Biochemist: The target is a DUF2325 domain-containing protein from Archaea, with this sequence: MKKAKFLKLRKKPKIAFIGGLDRLEQHYKEVSKSLGCELYYHNGKGKEDRIRKIVRKCDLVFCPVNINSHNACMTAKKICKKYNKPCIFLKSSSVSSFRRVLIHSILVRPTLP

The starting minibinder is: NDEDDDDAEEFLRANYPGESPEMRELIRDILSKLLSFDDDSPKFFELLYLARRVIQKLYKSKDPPEVRELIRSFRTIPEEEAIKILRRILEE

Structure prediction before any mutation:
Amino acid sequence: MKKAKFLKLRKKPKIAFIGGLDRLEQHYKEVSKSLGCELYYHNGKGKEDRIRKIVRKCDLVFCPVNINSHNACMTAKKICKKYNKPCIFLKSSSVSSFRRVLIHSILVRPTLP
Amino acid sequence: NDEDDDDAEEFLRANYPGESPEMRELIRDILSKLLSFDDDSPKFFELLYLARRVIQKLYKSKDPPEVRELIRSFRTIPEEEAIKILRRILEE
């Protein structure tokens, strides 16, 4: 089966979402998919190695900065700095806030694949 | 509302310091039209992809007067007309 060369050259952007609300994970994924992105979610708890692996393979990282996700945001910030990954701190875990900022990021960030 | 604006402003400041007011207004107008779409509309993706490419082109060159005039009309025109305008800019 011949595959389209165009798809290999312009891969779907990979988005990390670290420290959100587990009950909204599917909604974050649906928003990302509807915008042509693939989302990797992590609630920000537990081993840093898993967060690191996700961040390394992604093109853009989102982290909500509410009280319940403070440690996750600090971990994500450290990892993003180490691997030179753009990291956006959302003031809200809401799906609509994420969607608005993701659309804006897609419009203005020329290095997304 | 204010928190959404703060997030967008923080992102722009971190990634595109010194962006011109005209470019910021264009991006805001495009974003407003995109936010009015149903997510599963083929026109949404067409507008999004075209707008991204226009923005990249505008960052590479000086802002031509013809684009500024088109930007001024963006708030009042239908989405299909906006798409036609963006295609025209890219074909130039």

Structural biologist: Every structure here is modelled, and every verdict on binding is a prediction drawn from that model, not a measurement.

Biochemist: We begin with Arg52Ile. The binder's Arg52 hydrogen-bonds to the target backbone at Ile106, Arg109, Pro110 and Leu112. Is the predicted effect enhancing, neutral or detrimental?

Structural biologist: Strongly detrimental, with no reliable complex predicted. Arginine probably anchors the binder to backbone carbonyls where a target helix ends, and isoleucine's side chain cannot donate hydrogen bonds. The starting design remains the parent, our best so far.

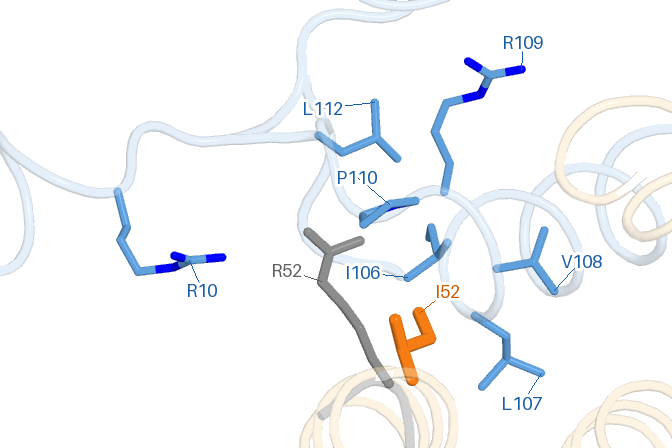
Arg52Ile overlaid on the parent's pose near target Ile106, Arg109, Pro110 and Leu112, with the old side chain gray, the new one orange and the target's residues blue. Only one of the repeated predictions is pictured each time, with dashes for its possible hydrogen bonds; the discussion ignores those that don't recur across predictions.

Biochemist: Next come Asn15Asp and Leu34Ile. Asn15 hydrogen-bonds to target Arg109, and Leu34 rests on target Ile103 and Leu107. Tell me what the pair does to predicted affinity.

Structural biologist: It leaves it about unchanged, so the parent stays. The binder shifts, Asp15 forms a salt bridge with Arg109, and Ile34 keeps Leu107 but loses Ile103. Both replacements may be tolerated, or their effects may cancel.

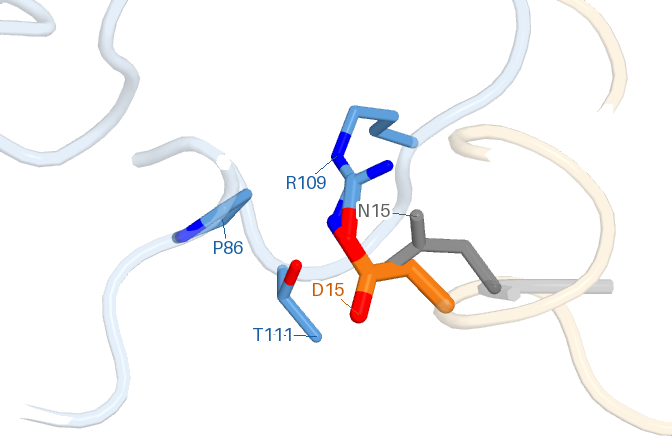
Asn15Asp near target Pro86, Arg109 and Thr111, with the parent overlaid on the variant's pose.

Biochemist: Binder Ile27 touches target Val108, and Leu48 touches target Ile106 and Leu107. With Ile27Leu and Leu48Met, would predicted binding suffer?

Structural biologist: Yes, it would. Leu27 adds target His104, while Met48 trades Leu107 for the target's Leu35. Binder Ile30 also leaves Leu107, though Arg52 reaches it. Both replacements are hydrophobic, so shape may be the problem, but we cannot say which is responsible.

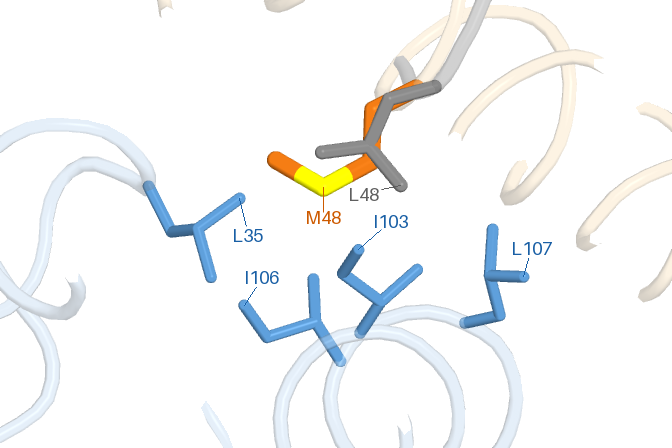
Leu48Met beside target Leu35, Ile103, Ile106 and Leu107.

Biochemist: Take Ile27Asn alone, at that same contact with target Val108. How would you classify its predicted effect?

Structural biologist: Detrimental. Asparagine still reaches Val108, but a polar amide is probably a poorer partner for valine's methyl groups.

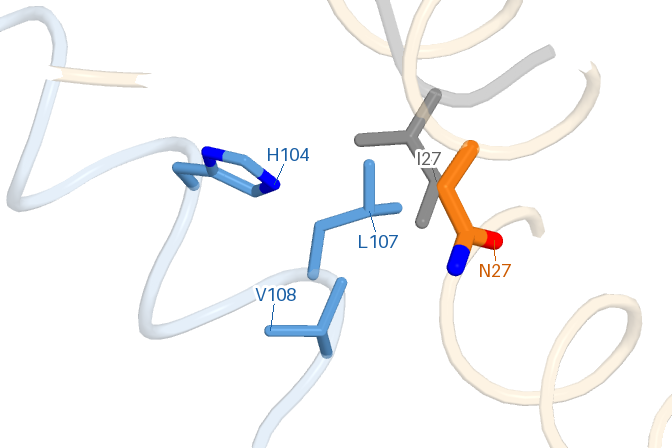
Ile27Asn beside target His104, Leu107 and Val108.

Biochemist: And Ile27Phe, which sets a ring where isoleucine meets Val108? What happens to modelled affinity?

Structural biologist: It falls. Phe27 finds no lasting contact with the target. Binder Asp5 also loses its salt bridge to target Arg100, and Leu12 leaves target His104. Together with the asparagine result, this suggests the site needs isoleucine's compact shape as well as its hydrophobicity.

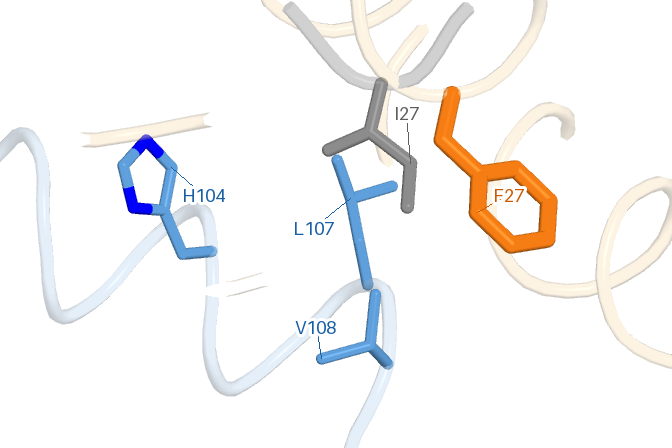
Ile27Phe beside target His104, Leu107 and Val108.

Biochemist: Back to Leu48, in the binder's third helix against target Ile106 and Leu107. Would Leu48Gln hurt predicted binding?

Structural biologist: Yes, severely, and the model cannot place the binder with confidence. Burying an amide against those hydrocarbon side chains probably costs it hydrogen bonds to water with nothing in return.

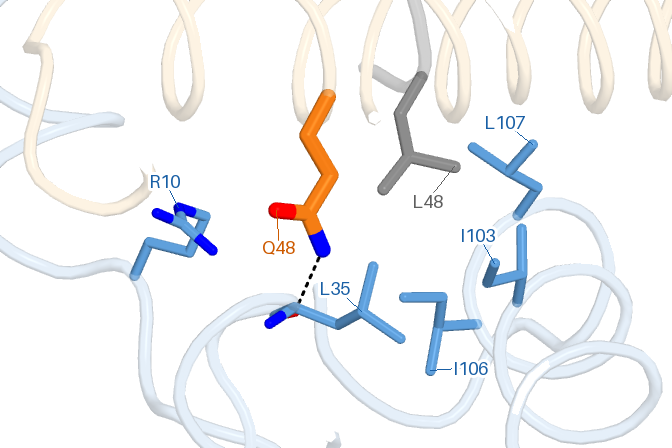
Leu48Gln near target Leu35, Ile103, Ile106 and Leu107.

Biochemist: Further along that helix, Ile55 lies against target Leu107. Does the model class Ile55Lys as enhancing, neutral or detrimental?

Structural biologist: Highly detrimental, without a dependable binding mode. Lysine brings a charge to a nonpolar patch, and the nearby target arginines may make a positive one especially unwelcome.

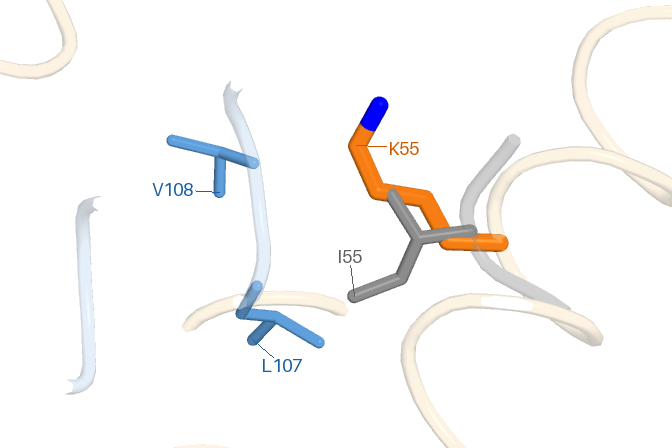
Ile55Lys beside target Leu107 and Val108.

Biochemist: Tyr49, also in that helix, has no persistent target contact. Tell me what Tyr49Gly does to predicted affinity.

Structural biologist: It raises it, and this variant becomes the parent. Gly49 only grazes target Leu7. Binder Arg52 now nestles against target Ile106, while Asp7 leaves target Lys91. Removing the ring may let the helix settle closer, but these contacts do not clearly explain the gain.

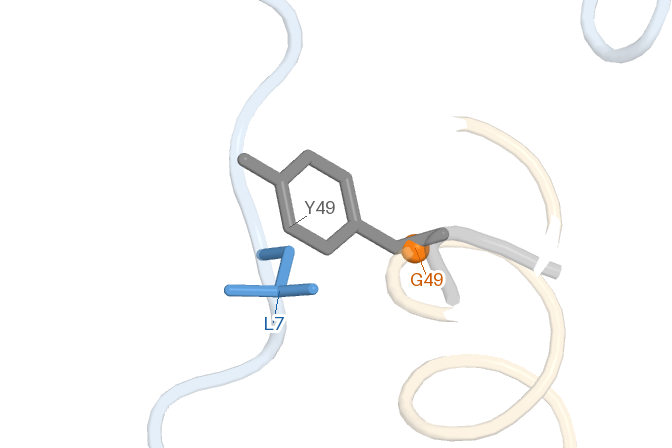
Tyr49Gly near target Leu7.

Biochemist: The binder's own Leu35, in its second helix, leans on target Arg100. If Leu35Glu were made, would modelled binding suffer?

Structural biologist: Yes, even though Glu35 forms a salt bridge with Arg100. Binder Leu31 moves from Arg100 to target Leu107, and Leu34 loses Leu107. An exposed ion pair apparently does not repay the lost hydrophobic packing along arginine's side chain.

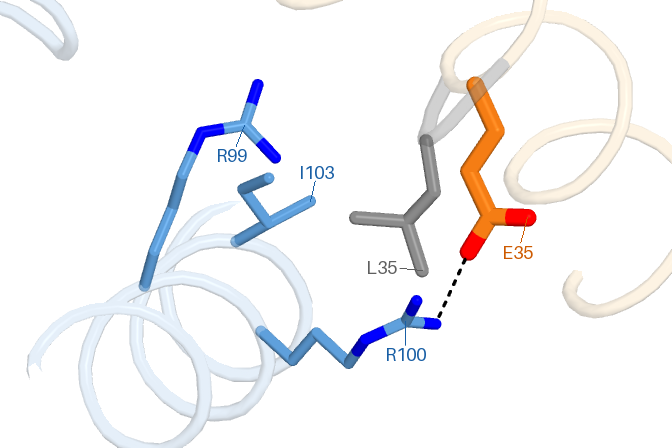
Binder Leu35Glu beside target Arg99, Arg100 and Ile103.

Biochemist: Now Asp4Lys with Leu34Glu. In this parent, Asp4 touches target Arg100 and Leu34 touches target Leu107. How do you classify the prediction?

Structural biologist: Very detrimental, with no convincing complex. Lys4 could repel Arg100, and Glu34 would set a charge against leucine. Either could be enough, and this round does not separate them.

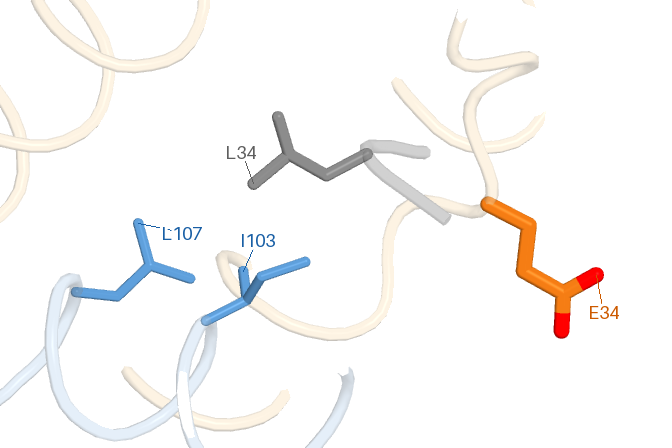
Leu34Glu overlaid on the parent's pose near target Ile103 and Leu107.

Biochemist: Consider Ile27Tyr with Arg52Phe. Ile27 now touches target His104 and Val108, while Arg52 lies against target Ile106 and Pro110 and hydrogen-bonds to their backbone. What does this do to computed affinity?

Structural biologist: It lowers it sharply, and no trustworthy pose emerges. Phenylalanine cannot supply arginine's hydrogen bonds, and tyrosine may be too bulky at 27. Both ideas fit earlier rounds, though the blame cannot be divided.

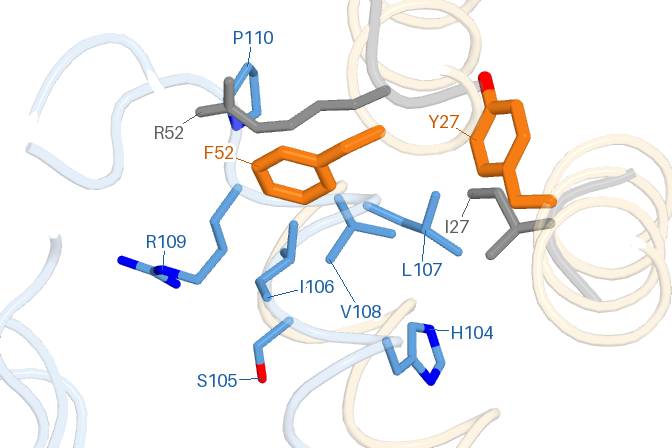
Arg52Phe and Ile27Tyr overlaid on the parent's pose near target His104, Ile106, Val108 and Pro110.

Biochemist: Lys43, in the binder's third helix, makes no regular contact with the target. Would predicted binding suffer with Lys43Gly?

Structural biologist: No, it would hold about steady, and we keep the parent. Gly43 also stays clear of the target. Binder Asp7 gains a salt bridge with target Lys91, without evident benefit.

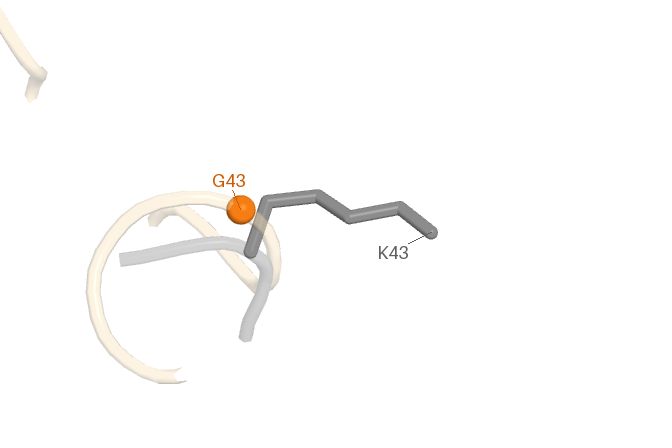
Lys43Gly, with no target residue close enough to be drawn.

Biochemist: This round pairs Phe11Asp with Asp40Gln. Phe11, in the binder's first helix, sits on target Ile88, Ser105 and Val108. Asp40, in a loop, has no settled contact. Is the prediction enhancing, neutral or detrimental?

Structural biologist: Strongly enhancing, so both replacements enter the new parent. Asp11 lies against target Leu90 and Lys91 and hydrogen-bonds to the Lys91 backbone, while Gln40 meets target Ser34. The binder's Asp4, Ala8 and Leu12 gain the target's Ser96, Arg100 and Val101, respectively, though Ile27, Ile30 and Leu31 lose some packing. The first helix seems to seat differently, but this round alone cannot credit either replacement.

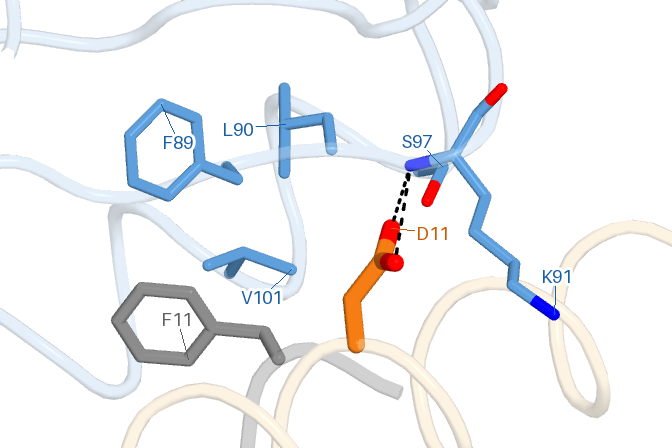
Phe11Asp near target Phe89, Leu90, Lys91 and Val101, with the parent overlaid on the variant's pose.

Biochemist: Binder Phe45 covers target Ser34 and Leu35, and Tyr59 touches target Val108. Tell me what Phe45Met with Tyr59Met does to predicted affinity.

Structural biologist: It leaves it much the same, and neither is carried forward. Met45 keeps Leu35 and Met59 keeps Val108, while Ser34 loses touch with both position 45 and Gln40. Nonpolar contact seems to matter more here than an aromatic ring.

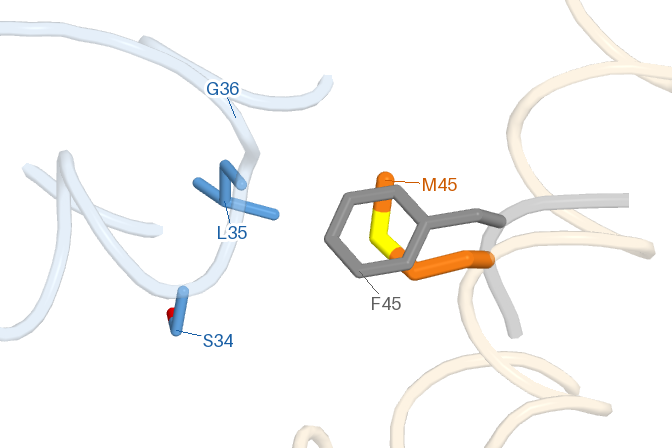
Phe45Met beside target Ser34, Leu35 and Gly36.

Biochemist: Asp11Phe restores the original residue where aspartate meets target Leu90 and Lys91, with Gln40 left in place. Would modelled binding suffer?

Structural biologist: Yes, it would. Phe11 returns to target Ile88, and the bond to the Lys91 backbone goes. Binder Ile27 and Ile30 regain packing, but Leu12 loses target Val101 and Tyr16 loses a hydrogen bond to target Arg109. This isolates Asp11 as a contributor, probably through its backbone bond and the seating it allows. It stays.

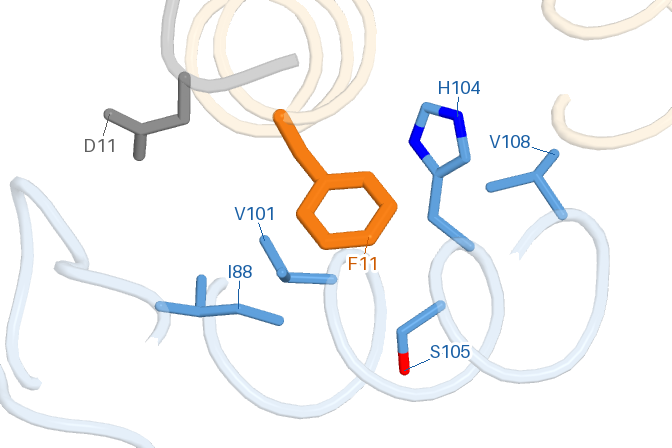
Asp11Phe near target Ile88, Val101, Ser105 and Val108, with the parent overlaid on the variant's pose.

Biochemist: Next are Ala8Val and Tyr59Met. Ala8 touches target Arg100, and Tyr59 touches target Val108. How would you classify their predicted effect?

Structural biologist: Roughly neutral, so the parent stands. Val8 keeps Arg100 and adds target Ser97, but binder Asp4 leaves target Ser96. Met59 again holds Val108. There appears to be room for valine, with no net reward.

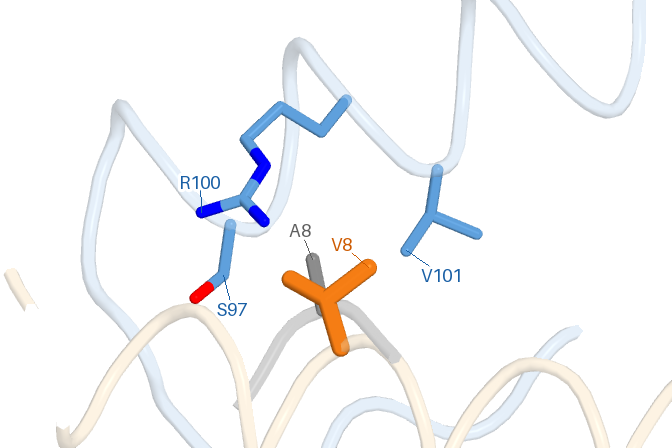
Ala8Val beside target Ser97, Arg100 and Val101.

Biochemist: Binder Ile55 now contacts both Leu107 and Val108 of the target. What does Ile55Val do to computed affinity?

Structural biologist: It leaves it essentially unchanged, and we keep isoleucine. Valine preserves both contacts. Given the lysine result, this position probably needs hydrophobicity more than exact size.

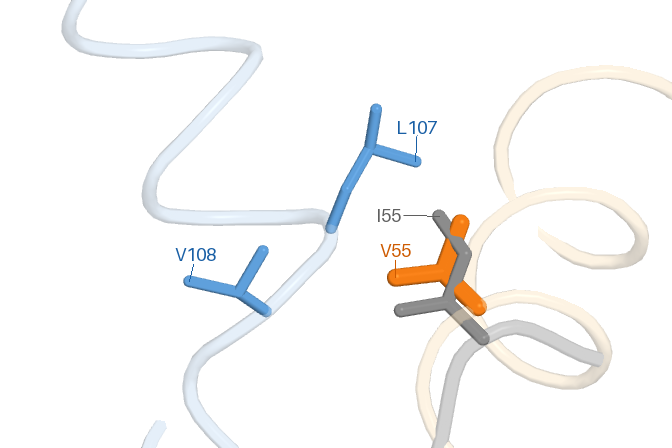
Ile55Val beside target Leu107 and Val108.

Biochemist: Gly18 sits in a binder loop with no consistent target contact. If Gly18His were made, would predicted binding suffer?

Structural biologist: No, it would stay about level, with no change of parent. Histidine does not engage the target either, which probably explains the indifference.

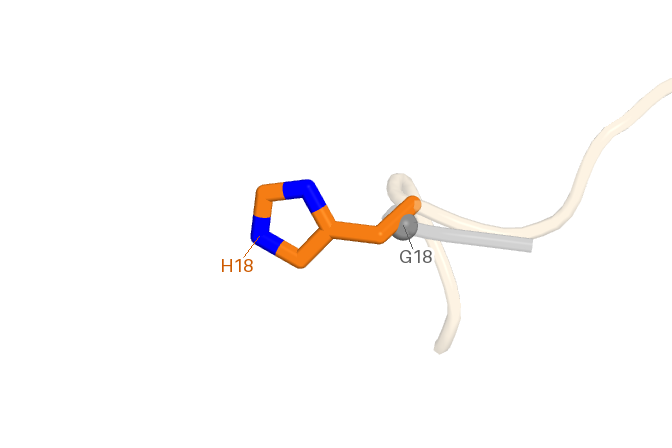
Gly18His, with no target residue close enough to be drawn.

Biochemist: Leu12, in the binder's first helix, rests on target Val101 and His104. Is Leu12Lys predicted to be enhancing, neutral or detrimental?

Structural biologist: Detrimental. Lys12 holds no stable target contact, and the binder shifts. Its Asp7 finds the target's Lys91 backbone and Arg100, but Glu10 loses its salt bridge to Lys91, and Ala8 moves from Arg100 to Val101. Leucine probably secures this helix on a nonpolar spot that lysine avoids.

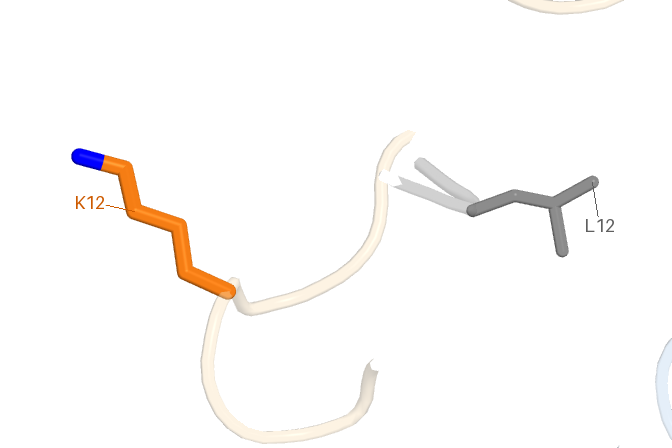
Leu12Lys, with the parent overlaid on the variant's pose and no target residue close enough to be drawn.

Biochemist: Which design comes out best overall?

Structural biologist: The one carrying Tyr49Gly, Phe11Asp and Asp40Gln. It is predicted to bind far better than the start, with a confidently modelled interface. Its sequence is: NDEDDDDAEEDLRANYPGESPEMRELIRDILSKLLSFDDQSPKFFELLGLARRVIQKLYKSKDPPEVRELIRSFRTIPEEEAIKILRRILEE

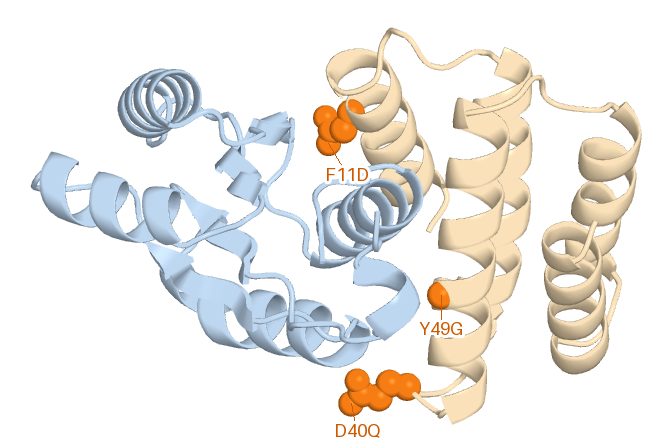
The whole final complex, with the target pale blue, the binder pale orange and the side chains that differ from the start as orange spheres.

Biochemist: So what does this target want from a binder?

Structural biologist: The predictions favor hydrophobic packing along the target helix from Arg100 to Val108, with hydrogen bonds to exposed backbone on either side. At one end, binder Arg52 bonds to target Ile106, Arg109 and Leu112. At the other, Asp11 bonds to target Lys91, helped by Asn15 on the Phe89 backbone. Binder Asp5 and Glu10 pair with target Arg100 and Lys91, and Tyr16 bonds to target Ser105 and Arg109, though these were not tested directly.

In between, the models favor aliphatic side chains: Leu12 on target Val101 and His104, Ile27 on His104, binder Leu35 on Arg100, Leu48 on Ile106, and isoleucine or valine at 55 on Leu107 and Val108. Glycine is preferred to tyrosine at 49. Methionine seems acceptable at 45 and 59, and positions 18 and 43 appear permissive.

The predictions argue against replacing Arg52 with a hydrophobic residue, putting a ring at 11 or 27, or bringing polar or charged groups into those aliphatic positions, even where a new salt bridge can form.